Editing an antibody Fv against molybdopterin converting factor subunit 1

The target is archaeal molybdopterin converting factor subunit 1.

Target sequence, whose residues carry no prefix: MKIKVKLFASFREIVGSKDEDIEVPEGATVKDLLDTYIARFPKLERYREHIILSVNKEYGAPAKVLSEGDEVSFLPPVSGG

Starting antibody, with heavy (H:) and light (L:) chains each numbered sequentially: VH: QVQLKESGPGLVAPSQSLSITCTVSGFSLTDYEVNWVRQPPGKGLEWLGMITDGGSTNYNSALKSRLSISKDNSKSQVFLKMNSLHTDDTARYYCARTSFQALLYWGQGTTLTVSS VL: DIQMTQSPASLSASVGETVTITCRASGNVHDYVAWYQQKQGKSPQLLVYYTDELEDGVPSRFSGSGSGTQYSLKINSLQPEDFGSYYCQHQDGLTATFGGGTKLEIK

This is the structural model for those sequences.
């Protein structure tokens, strides 16, 4: 299935692109997509705990299952207490 | 080669407005965000605000009511406006490009003196 | 807005010494902390980003560390060219904040 990925901030610079169309297996989760990117770009591993993934502009919990044509964004977290 | 260069009026009277232009080269303003930072003589760095690649702006909350940042992507220019100047606004003003959530590329800065 | 409390404000040290500069954030900054060097009359230069990532061309005697709300820049074996001012900084997708700075002077 095809997923649209948007990359922001440091993640855009590590990956070298603002956006990509990527294919993932049917039933892939948000976590699976992130693991795919870390395998391609090992530098992302150290950011793993500090990447926010959104699916169609809403928070994407790690176990959330992706659907065809979903838009997933890699965002930095907002600071706060 | 990434470069940023500030240009401004140099000397402005109190109560007037400041307008400074940051001209960039070696990158597109549609791909990167640009920040404004100032430094009063002998003092530390103060972040003023930024404009994103998409054109959204955010400002230092203490100065927000007096600041306006805009850009012209086709001219590779970012603009800082500051209203109601007072002598405490005397500083060196920098523009800087965000990279890896830090300010990697800086202009040389331009000095503003606010004096009668 | 996050505040960055930097210490010390000034520091005297000799060539060959090791010094540490610290920054405390007022809230969770998720390790997005950078450090800058500024020599008198010059623009700031990035040394470290994301807590401990050394920028290209920066000598390995500089290192960053920290987590949560406490972060540090360490300079091993000071060289004459290391004297100047240092700033910590945090930014997220919304705002940025600098620490108050540390002036590092030769003893």
């Amino acid at each position: 299935m095809k997923i649209k990925v948007k990359l922001f901030a440091s993640f855009r610079e590590i990956v070298g692109s603002k956006d990509e169309d990527i294919e993932v297996p049917e039933g892939a989760t948000v976590k699976d997509l992130l693991d795919t990117y870390i395998a391609r770009f090992p530098k992302l591993e150290r950011y793993r705990e500090h990447i926010i993934l959104s699916v169609n502009k809403e928070y994407g919990a790690p176990a959330k299952v992706l659907s065809e044509g979903d838009e997933v964004s890699f965002l930095p977290p907002v600071s706060g207490g | 080669q990434v470069q940023l260069k500030e240009s401004g009026p140099g000397l402005v009277a109190p109560s007037q407005s400041l307008s400074i232009t940051c001209t960039v080269s070696g990158f597109s303003l549609t791909d990167y965000e640009v920040n404004w930072v100032r430094q009063p003589p002998g003092k530390g760095l103060e972040w003023l605000g930024m404009i994103t690649d998409g054109g959204s702006t955010n400002y230092n909350s203490a100065l927000k009511s007096r600041l306006s940042i805009s850009k012209d992507n086709s001219k590779s220019q970012v603009f800082l406006k500051m209203n109601s100047l007072h002598t405490d606004d005397t500083a060196r003003y920098y523009c800087a490009r965000t990279s890896f959530q830090a300010l990697l590329y800086w202009g040389q800065g331009t000095t503003l003196t606010v004096s009668s | 807005d996050i505040q960055m409390t930097q210490s010390p404000a000034s520091l005297s040290a000799s060539v060959g010494e090791t010094v540490t500069i610290t920054c405390r954030a007022s809230g969770n900054v998720h390790d997005y902390v950078a450090w800058y060097q500024q020599k008198q009359g010059k623009s700031p230069q990035l040394l470290v980003y994301y807590t401990d990532e050394l920028e290209d061309g920066v000598p390995s005697r500089f290192s960053g560390s920290g987590s949560g709300t406490q972060y540090s820049l360490k300079i091993n074996s000071l060289q004459p060219e290391d004297f100047g001012s240092y700033y910590c900084q945090h930014q997220d997708g919304l705002t940025a904040t600098f620490g108050g700075g540390t002036k590092l002077e030769i003893k």

Every structure and every verdict on binding here is computed rather than measured.

Mutant 1 combines H:Asp53Tyr, H:Phe100Tyr, L:Asp31Tyr and L:Tyr49Phe. H:Asp53 forms a salt bridge with Arg12, H:Phe100 lies against Ser10 and Glu13, L:Asp31 meets His50, and framework L:Tyr49 grazes Lys43 and Tyr47. Should these edits go into affinity maturation?

Result: No, predicted binding falls sharply. No reliable pose emerges, though the lost charge pair is one plausible cost.

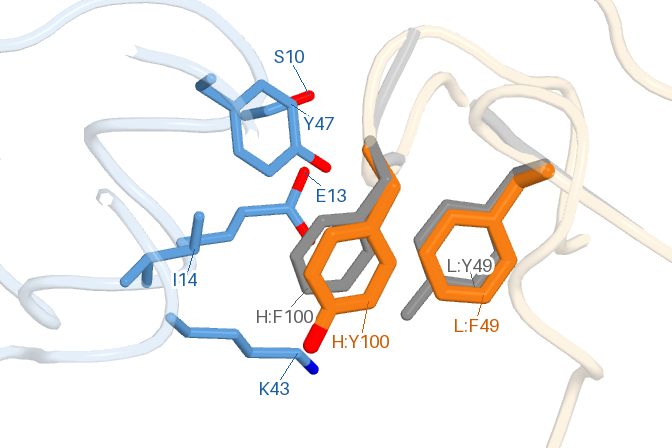
H:Phe100Tyr and L:Tyr49Phe are overlaid on the earlier pose, old side chains gray and new ones orange, with target residues including Glu13 and Tyr47 in blue. Only one of the repeated predictions is pictured each time, with dashes for its possible hydrogen bonds; some don't hold up in repeat predictions, and the text doesn't count them.

Mutant 2 makes H:Arg97Ile, H:Ser99Gly and L:Asp92Phe. In CDR-H3, H:Arg97 brushes Glu13 and H:Ser99 hydrogen-bonds to it, while L:Asp92 in CDR-L3 hydrogen-bonds to Ser79. Is it true that binding would be unaffected?

Result: No, it is predicted to drop steeply. The pose is uncertain, but neither glycine nor phenylalanine can supply those side-chain hydrogen bonds.

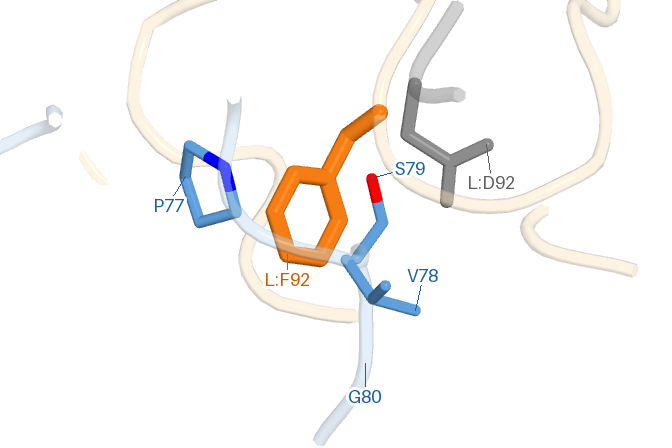
L:Asp92Phe is laid onto the earlier pose beside Val78 and Ser79.

Mutant 3 pairs H:Asp53Gln with L:His90Val, replacing the CDR-H2 partner of Arg12 and a CDR-L3 histidine that hydrogen-bonds to Ser79. Would this be a gain or a loss?

Result: A large predicted loss, without a dependable structure. Glutamine lacks the charge and valine the polar ring, so either could be responsible.

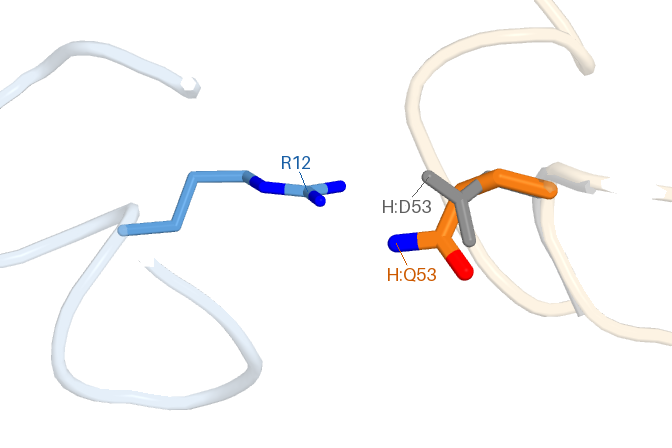
H:Asp53Gln appears near Arg12 in the earlier pose.

Mutant 4 carries H:Thr30Asp, H:Tyr32Arg, H:Phe100Tyr and L:Tyr50Ile. The H:Thr30 backbone bonds to Lys18, H:Tyr32 skims Glu13, H:Phe100 covers Ser10 and Glu13, and L:Tyr50 contacts Arg46, Tyr47 and His50. Should this set be carried forward?

Result: No, it badly undermines computed binding. Losing the ring beside Tyr47 may matter, but the model cannot place the antibody reliably.

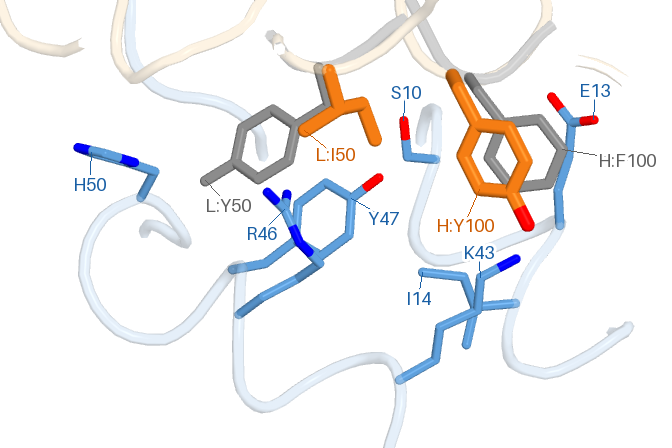
H:Phe100Tyr and L:Tyr50Ile are superimposed on the earlier pose near Glu13, Arg46, Tyr47 and His50.

Mutant 5 introduces H:Asp53His, H:Arg97Lys and H:Ser99Ala, at the bridge to Arg12 and the residues that brush and hydrogen-bond to Glu13. Would binding stay the same?

Result: No, it is expected to fall a long way. The geometry is unresolved, but weaker polar pairing with Arg12 and Glu13 is a reasonable guess.

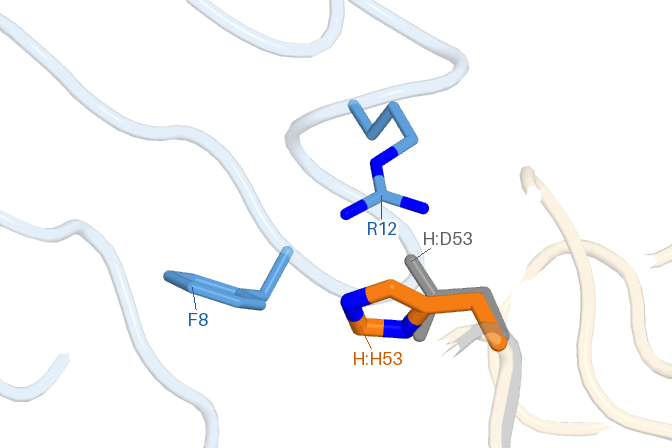
H:Asp53His sits in the earlier pose with Phe8 and Arg12.

Mutant 6 brings H:Asp53Leu, H:Phe100Glu, L:Tyr49Phe and L:Asp92Ser, at positions facing Arg12, Glu13, Lys43 and Ser79 respectively. Is that a gain or a loss?

Result: A heavy predicted loss. No trustworthy pose shows why, although these edits both remove a salt bridge and may put an acid beside Glu13.

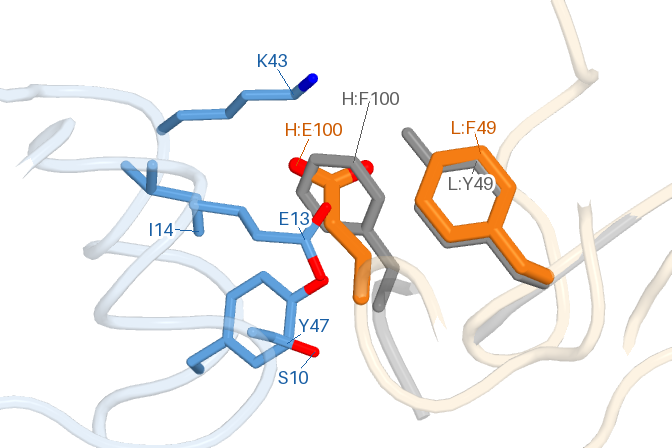
H:Phe100Glu and L:Tyr49Phe are mapped onto the earlier pose near Glu13, Lys43 and Tyr47.

Mutant 7 contains H:Arg97Glu, L:Val29Tyr and L:Tyr49Trp. The original residues make only glancing contact, H:Arg97 with Glu13, L:Val29 with Ser79, and L:Tyr49 with Lys43 and Tyr47. Do these edits belong in a matured antibody?

Result: No, predicted binding is far weaker and the pose unclear, so the start remains the running best. Such light contacts explain little; reversed charge or added bulk might disturb the loops.

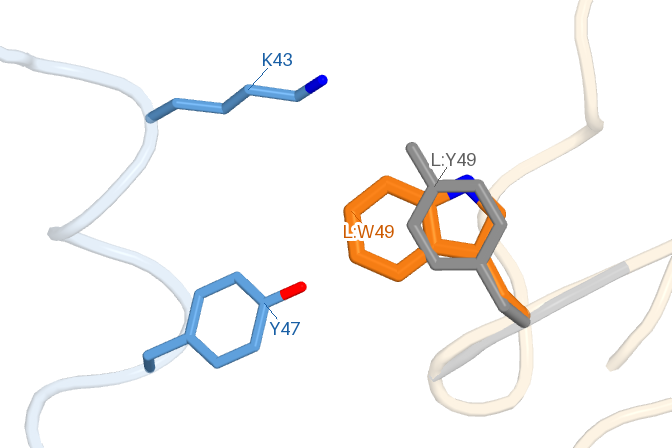
L:Tyr49Trp is set into the earlier pose beside Lys43 and Tyr47.

Mutant 8 makes L:Tyr50Phe, L:Asp52Thr and L:Gly93Tyr. In CDR-L2, L:Tyr50 hydrogen-bonds to His50 and the Arg46 backbone, and L:Asp52 forms a salt bridge with Arg46. L:Gly93 has no lasting contact. Is it true that binding would be unchanged?

Result: No, it is predicted to rise, and this becomes the running best. L:Phe50 rests against Arg46, Tyr47 and His50, L:Thr52 hydrogen-bonds to Arg46, and L:Tyr93 reaches Pro76. H:Gln101 also gains a hydrogen bond to Ser10. Covering the nonpolar proline may help, but no edit is tested alone.

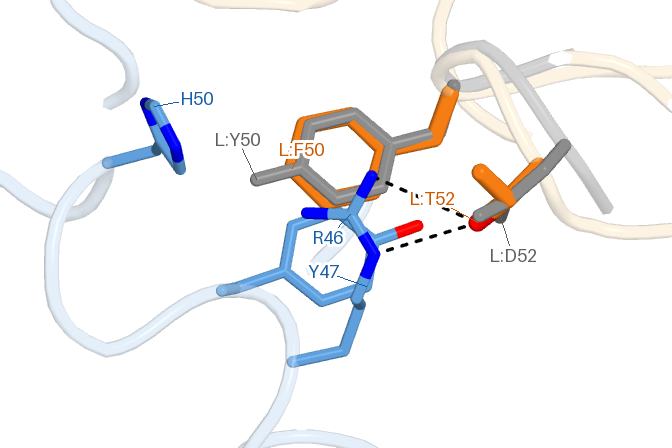
L:Tyr50Phe and L:Asp52Thr are shown with Arg46, Tyr47 and His50.

Mutant 9 applies H:Gln101Asp, L:Tyr32Gln, L:Phe50Tyr and L:Tyr93Ile. H:Gln101 touches Ala9, Ser10 and Pro76, and L:Tyr32 lies against Tyr47, His50 and Pro77. L:Phe50 and L:Tyr93 make the contacts just described. A gain or a loss?

Result: A predicted gain, and all four edits enter the running best. H:Asp101 only grazes Ala9 and Ser10, L:Gln32 hydrogen-bonds to the Pro77 backbone, L:Tyr50 regains its bond to His50, and L:Ile93 covers Pro76 and Val78. Neighbouring contacts shift too, with L:Asn28 switching from Gly80 to Ser79. A better fit along this target loop may outweigh the lost packing.

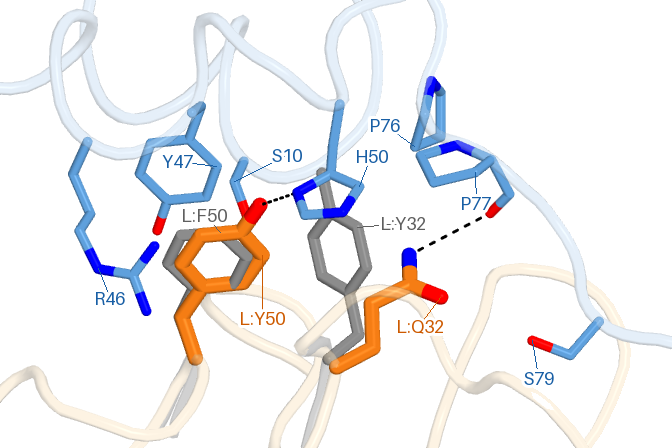
L:Tyr32Gln and L:Phe50Tyr appear among Arg46, Tyr47, His50 and Pro77.

Mutant 10 joins H:Asp53Arg to H:Arg97Thr. H:Asp53 now bridges both Arg12 and Lys18, while H:Arg97 still skims Glu13. Should this pair be adopted?

Result: No, computed binding suffers severely and no pose is convincing. An arginine facing two positive side chains is probably repelled.

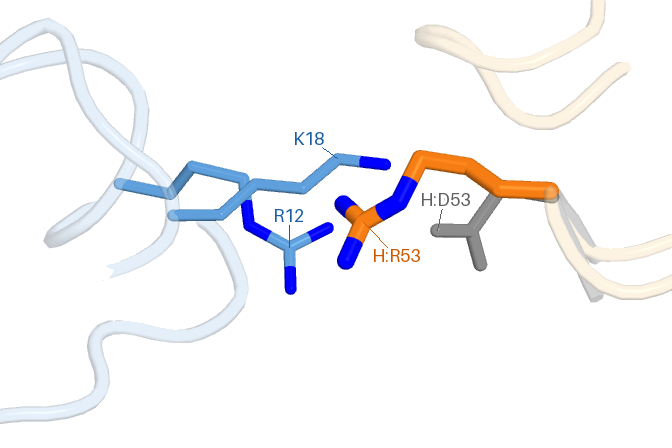
H:Asp53Arg is overlaid on the earlier pose with Arg12 and Lys18.

Mutant 11 has H:Thr98Ser and L:Leu94Ile. H:Thr98 has no stable partner on the target, and L:Leu94 leans on Val78. Would these edits leave binding unaffected?

Result: No, it is predicted to drop, though less drastically. L:Ile94 still meets Val78 and H:Ser98 still lacks a partner, so the contacts do not explain the decline.

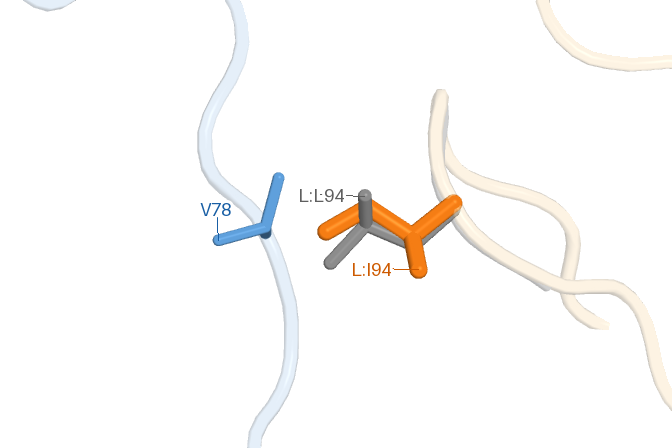
L:Leu94Ile is drawn beside Val78.

Mutant 12 makes H:Thr98Lys and H:Ser99Ala, changing that same threonine and the serine bonded to Glu13. Would binding gain or lose?

Result: It loses greatly in the prediction, with no settled pose. The missing serine hydroxyl is a suspect, though lysine could also distort CDR-H3.

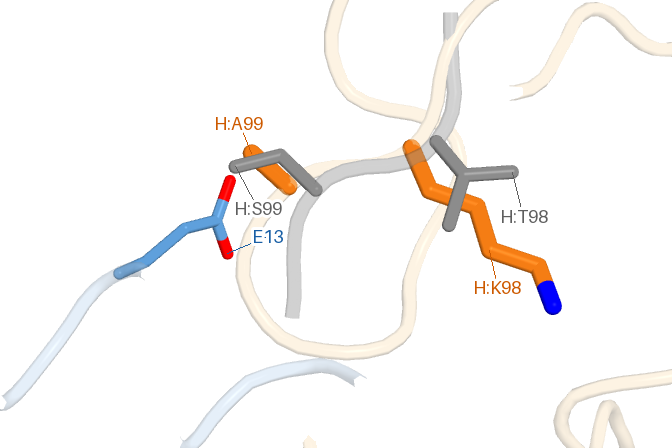
H:Ser99Ala and H:Thr98Lys are shown with Glu13.

Mutant 13 combines H:Phe100Val and L:Asp31Asn. H:Phe100 now spans Ser10, Glu13 and Ile14, while L:Asp31 in CDR-L1 pairs with Arg46 and touches His50. Should these go into affinity maturation?

Result: No, predicted binding is much poorer. H:Val100 keeps the backbone bond to Glu13 but loses the packing, and L:Asn31 keeps His50 but loses the salt bridge. Light-chain hydrogen bonds to Lys43 and Arg46 also vanish, although H:Asp101 gains contact with Ser10. Both the ring and the charge may matter.

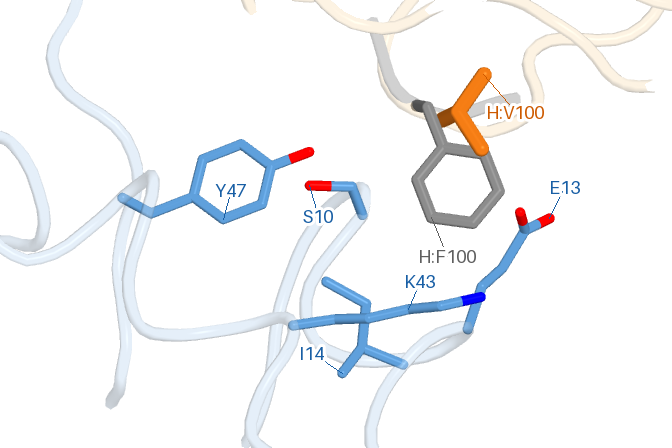
H:Phe100Val appears with Ser10, Glu13 and Ile14.

Mutant 14 carries H:Phe100Glu, L:Gln32Phe and L:Thr52Asp, replacing that same ring and the hydrogen-bond partners of Pro77 and Arg46. Is it true that binding would hold steady?

Result: No, it is expected to plunge. The arrangement is uncertain, but L:Asp52 is tolerated in the starting design, which points suspicion toward the other two edits.

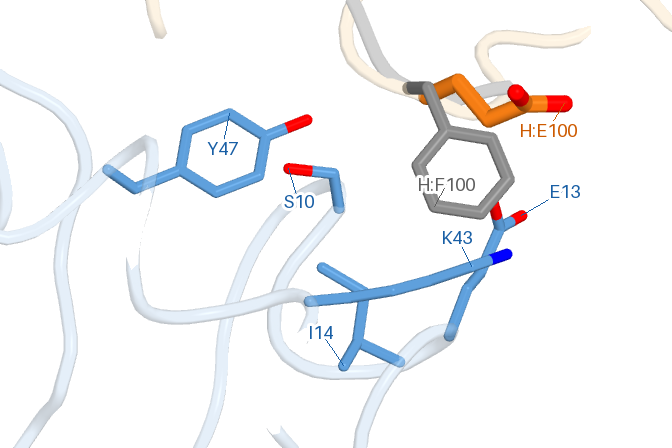
H:Phe100Glu is displayed near Ser10, Glu13 and Ile14.

Mutant 15 pairs H:Tyr32Ala with L:Asp31Ile. The CDR-H1 tyrosine lightly touches Glu13, and the aspartate engages Arg46 and His50. Is this a gain or a loss?

Result: A large computed loss, with no firm placement. Isoleucine cannot offset the charge of Arg46, which may contribute.

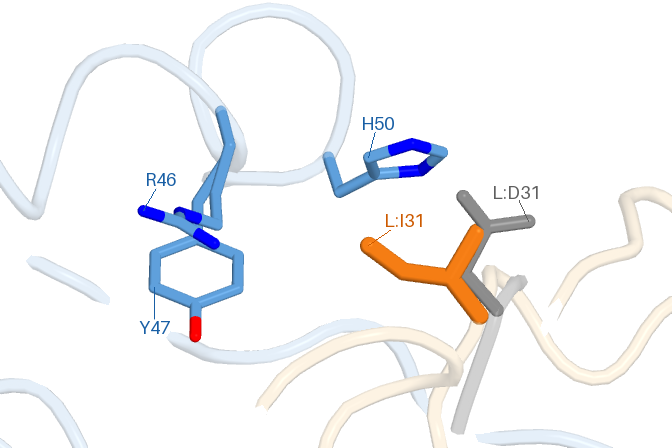
L:Asp31Ile is drawn with Arg46, Tyr47 and His50.

Mutant 16 introduces H:Arg97Lys, L:Asn28Ser, L:Gln32Trp and L:Leu94Phe, where the old residues meet Glu13, Ser79, Pro77 and Val78 respectively. Should these edits be kept?

Result: No, modelled binding is far worse. L:Trp32 presses against Phe11, Tyr47, His50, Pro76 and Pro77, L:Ser28 bonds to Gly80 through the backbone, and the other two keep their partners. Yet the Pro77 hydrogen bond goes, along with the links from H:Ser99 to Glu13 and L:Asp31 to Arg46. Added bulk may buy surface at the expense of polar pairing.

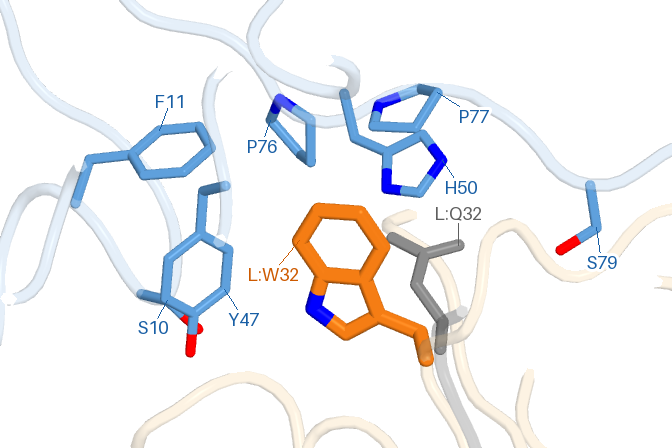
L:Gln32Trp is shown among Phe11, Tyr47, His50, Pro76 and Pro77.

Mutant 17 makes H:Ser56Asp and L:Tyr50Phe. H:Ser56 in CDR-H2 has no persistent contact, while L:Tyr50 lies against Arg46 and Tyr47 and hydrogen-bonds to His50. Would binding be unaffected?

Result: No, it is predicted to rise, giving a new running best. L:Phe50 keeps Arg46 and Tyr47 and now rests on His50, which gains a hydrogen bond from L:Asp31 and loses packing from L:His30. H:Asp56 makes no regular contact but might attract Arg12 and Lys18 from a distance. Since swaps in both directions at L:50 accompany gains, phenylalanine cannot take sole credit.

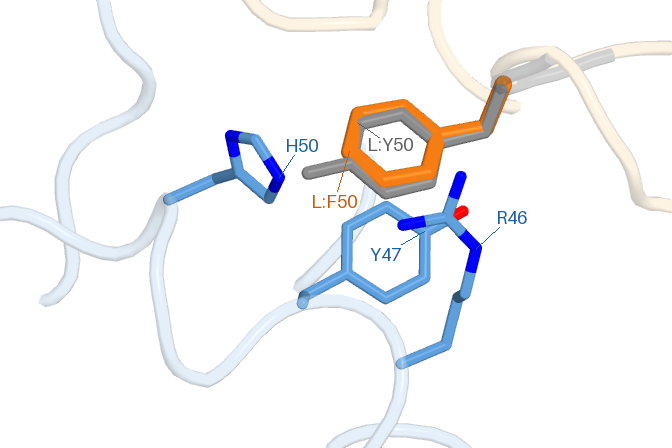
L:Tyr50Phe appears beside Arg46, Tyr47 and His50.

Mutant 17 is the overall best, with a confident pose and far better predicted binding than the start. It carries H:Ser56Asp, H:Gln101Asp, L:Tyr32Gln, L:Tyr50Phe, L:Asp52Thr and L:Gly93Ile.

Its sequence is: VH: QVQLKESGPGLVAPSQSLSITCTVSGFSLTDYEVNWVRQPPGKGLEWLGMITDGGDTNYNSALKSRLSISKDNSKSQVFLKMNSLHTDDTARYYCARTSFDALLYWGQGTTLTVSS VL: DIQMTQSPASLSASVGETVTITCRASGNVHDQVAWYQQKQGKSPQLLVYFTTELEDGVPSRFSGSGSGTQYSLKINSLQPEDFGSYYCQHQDILTATFGGGTKLEIK

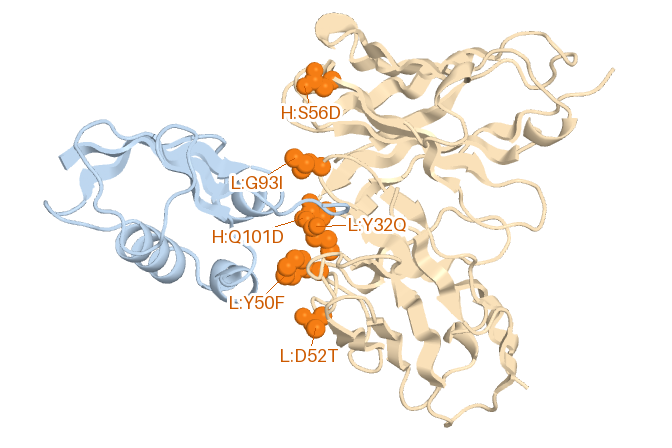
The whole final complex shows the target in pale blue, the antibody in pale orange, and side chains that differ from the start as orange spheres.

What, then, does this target want? Because edits come in groups, each preference is an inference. On the heavy chain, the predictions favor acids at H:31 and H:53 for Lys18 and Arg12, a serine hydroxyl at H:99 for Glu13, and phenylalanine at H:100 across the helix bearing Ser10, Glu13 and Ile14.

Around Arg46, Tyr47 and His50, they favor acids at L:31 and L:53, a small hydrogen-bonding residue at L:52, and phenylalanine or tyrosine at L:50, with L:Tyr49 retained for Lys43. Along the loop from Pro76 to Ser79, they favor glutamine at L:32 for the backbone, aliphatic L:Ile93 and L:Leu94 over Val78, and polar L:His90 and L:Asp92 for Ser79.

The predictions disfavor sets that remove the charge of H:Asp53, L:Asp31 or L:Asp92, replace H:Ser99 or H:Phe100, or exchange L:Gln32 for a large ring. Every set that alters H:Arg97 also fares badly, so a faint contact is no assurance that a position is free to change.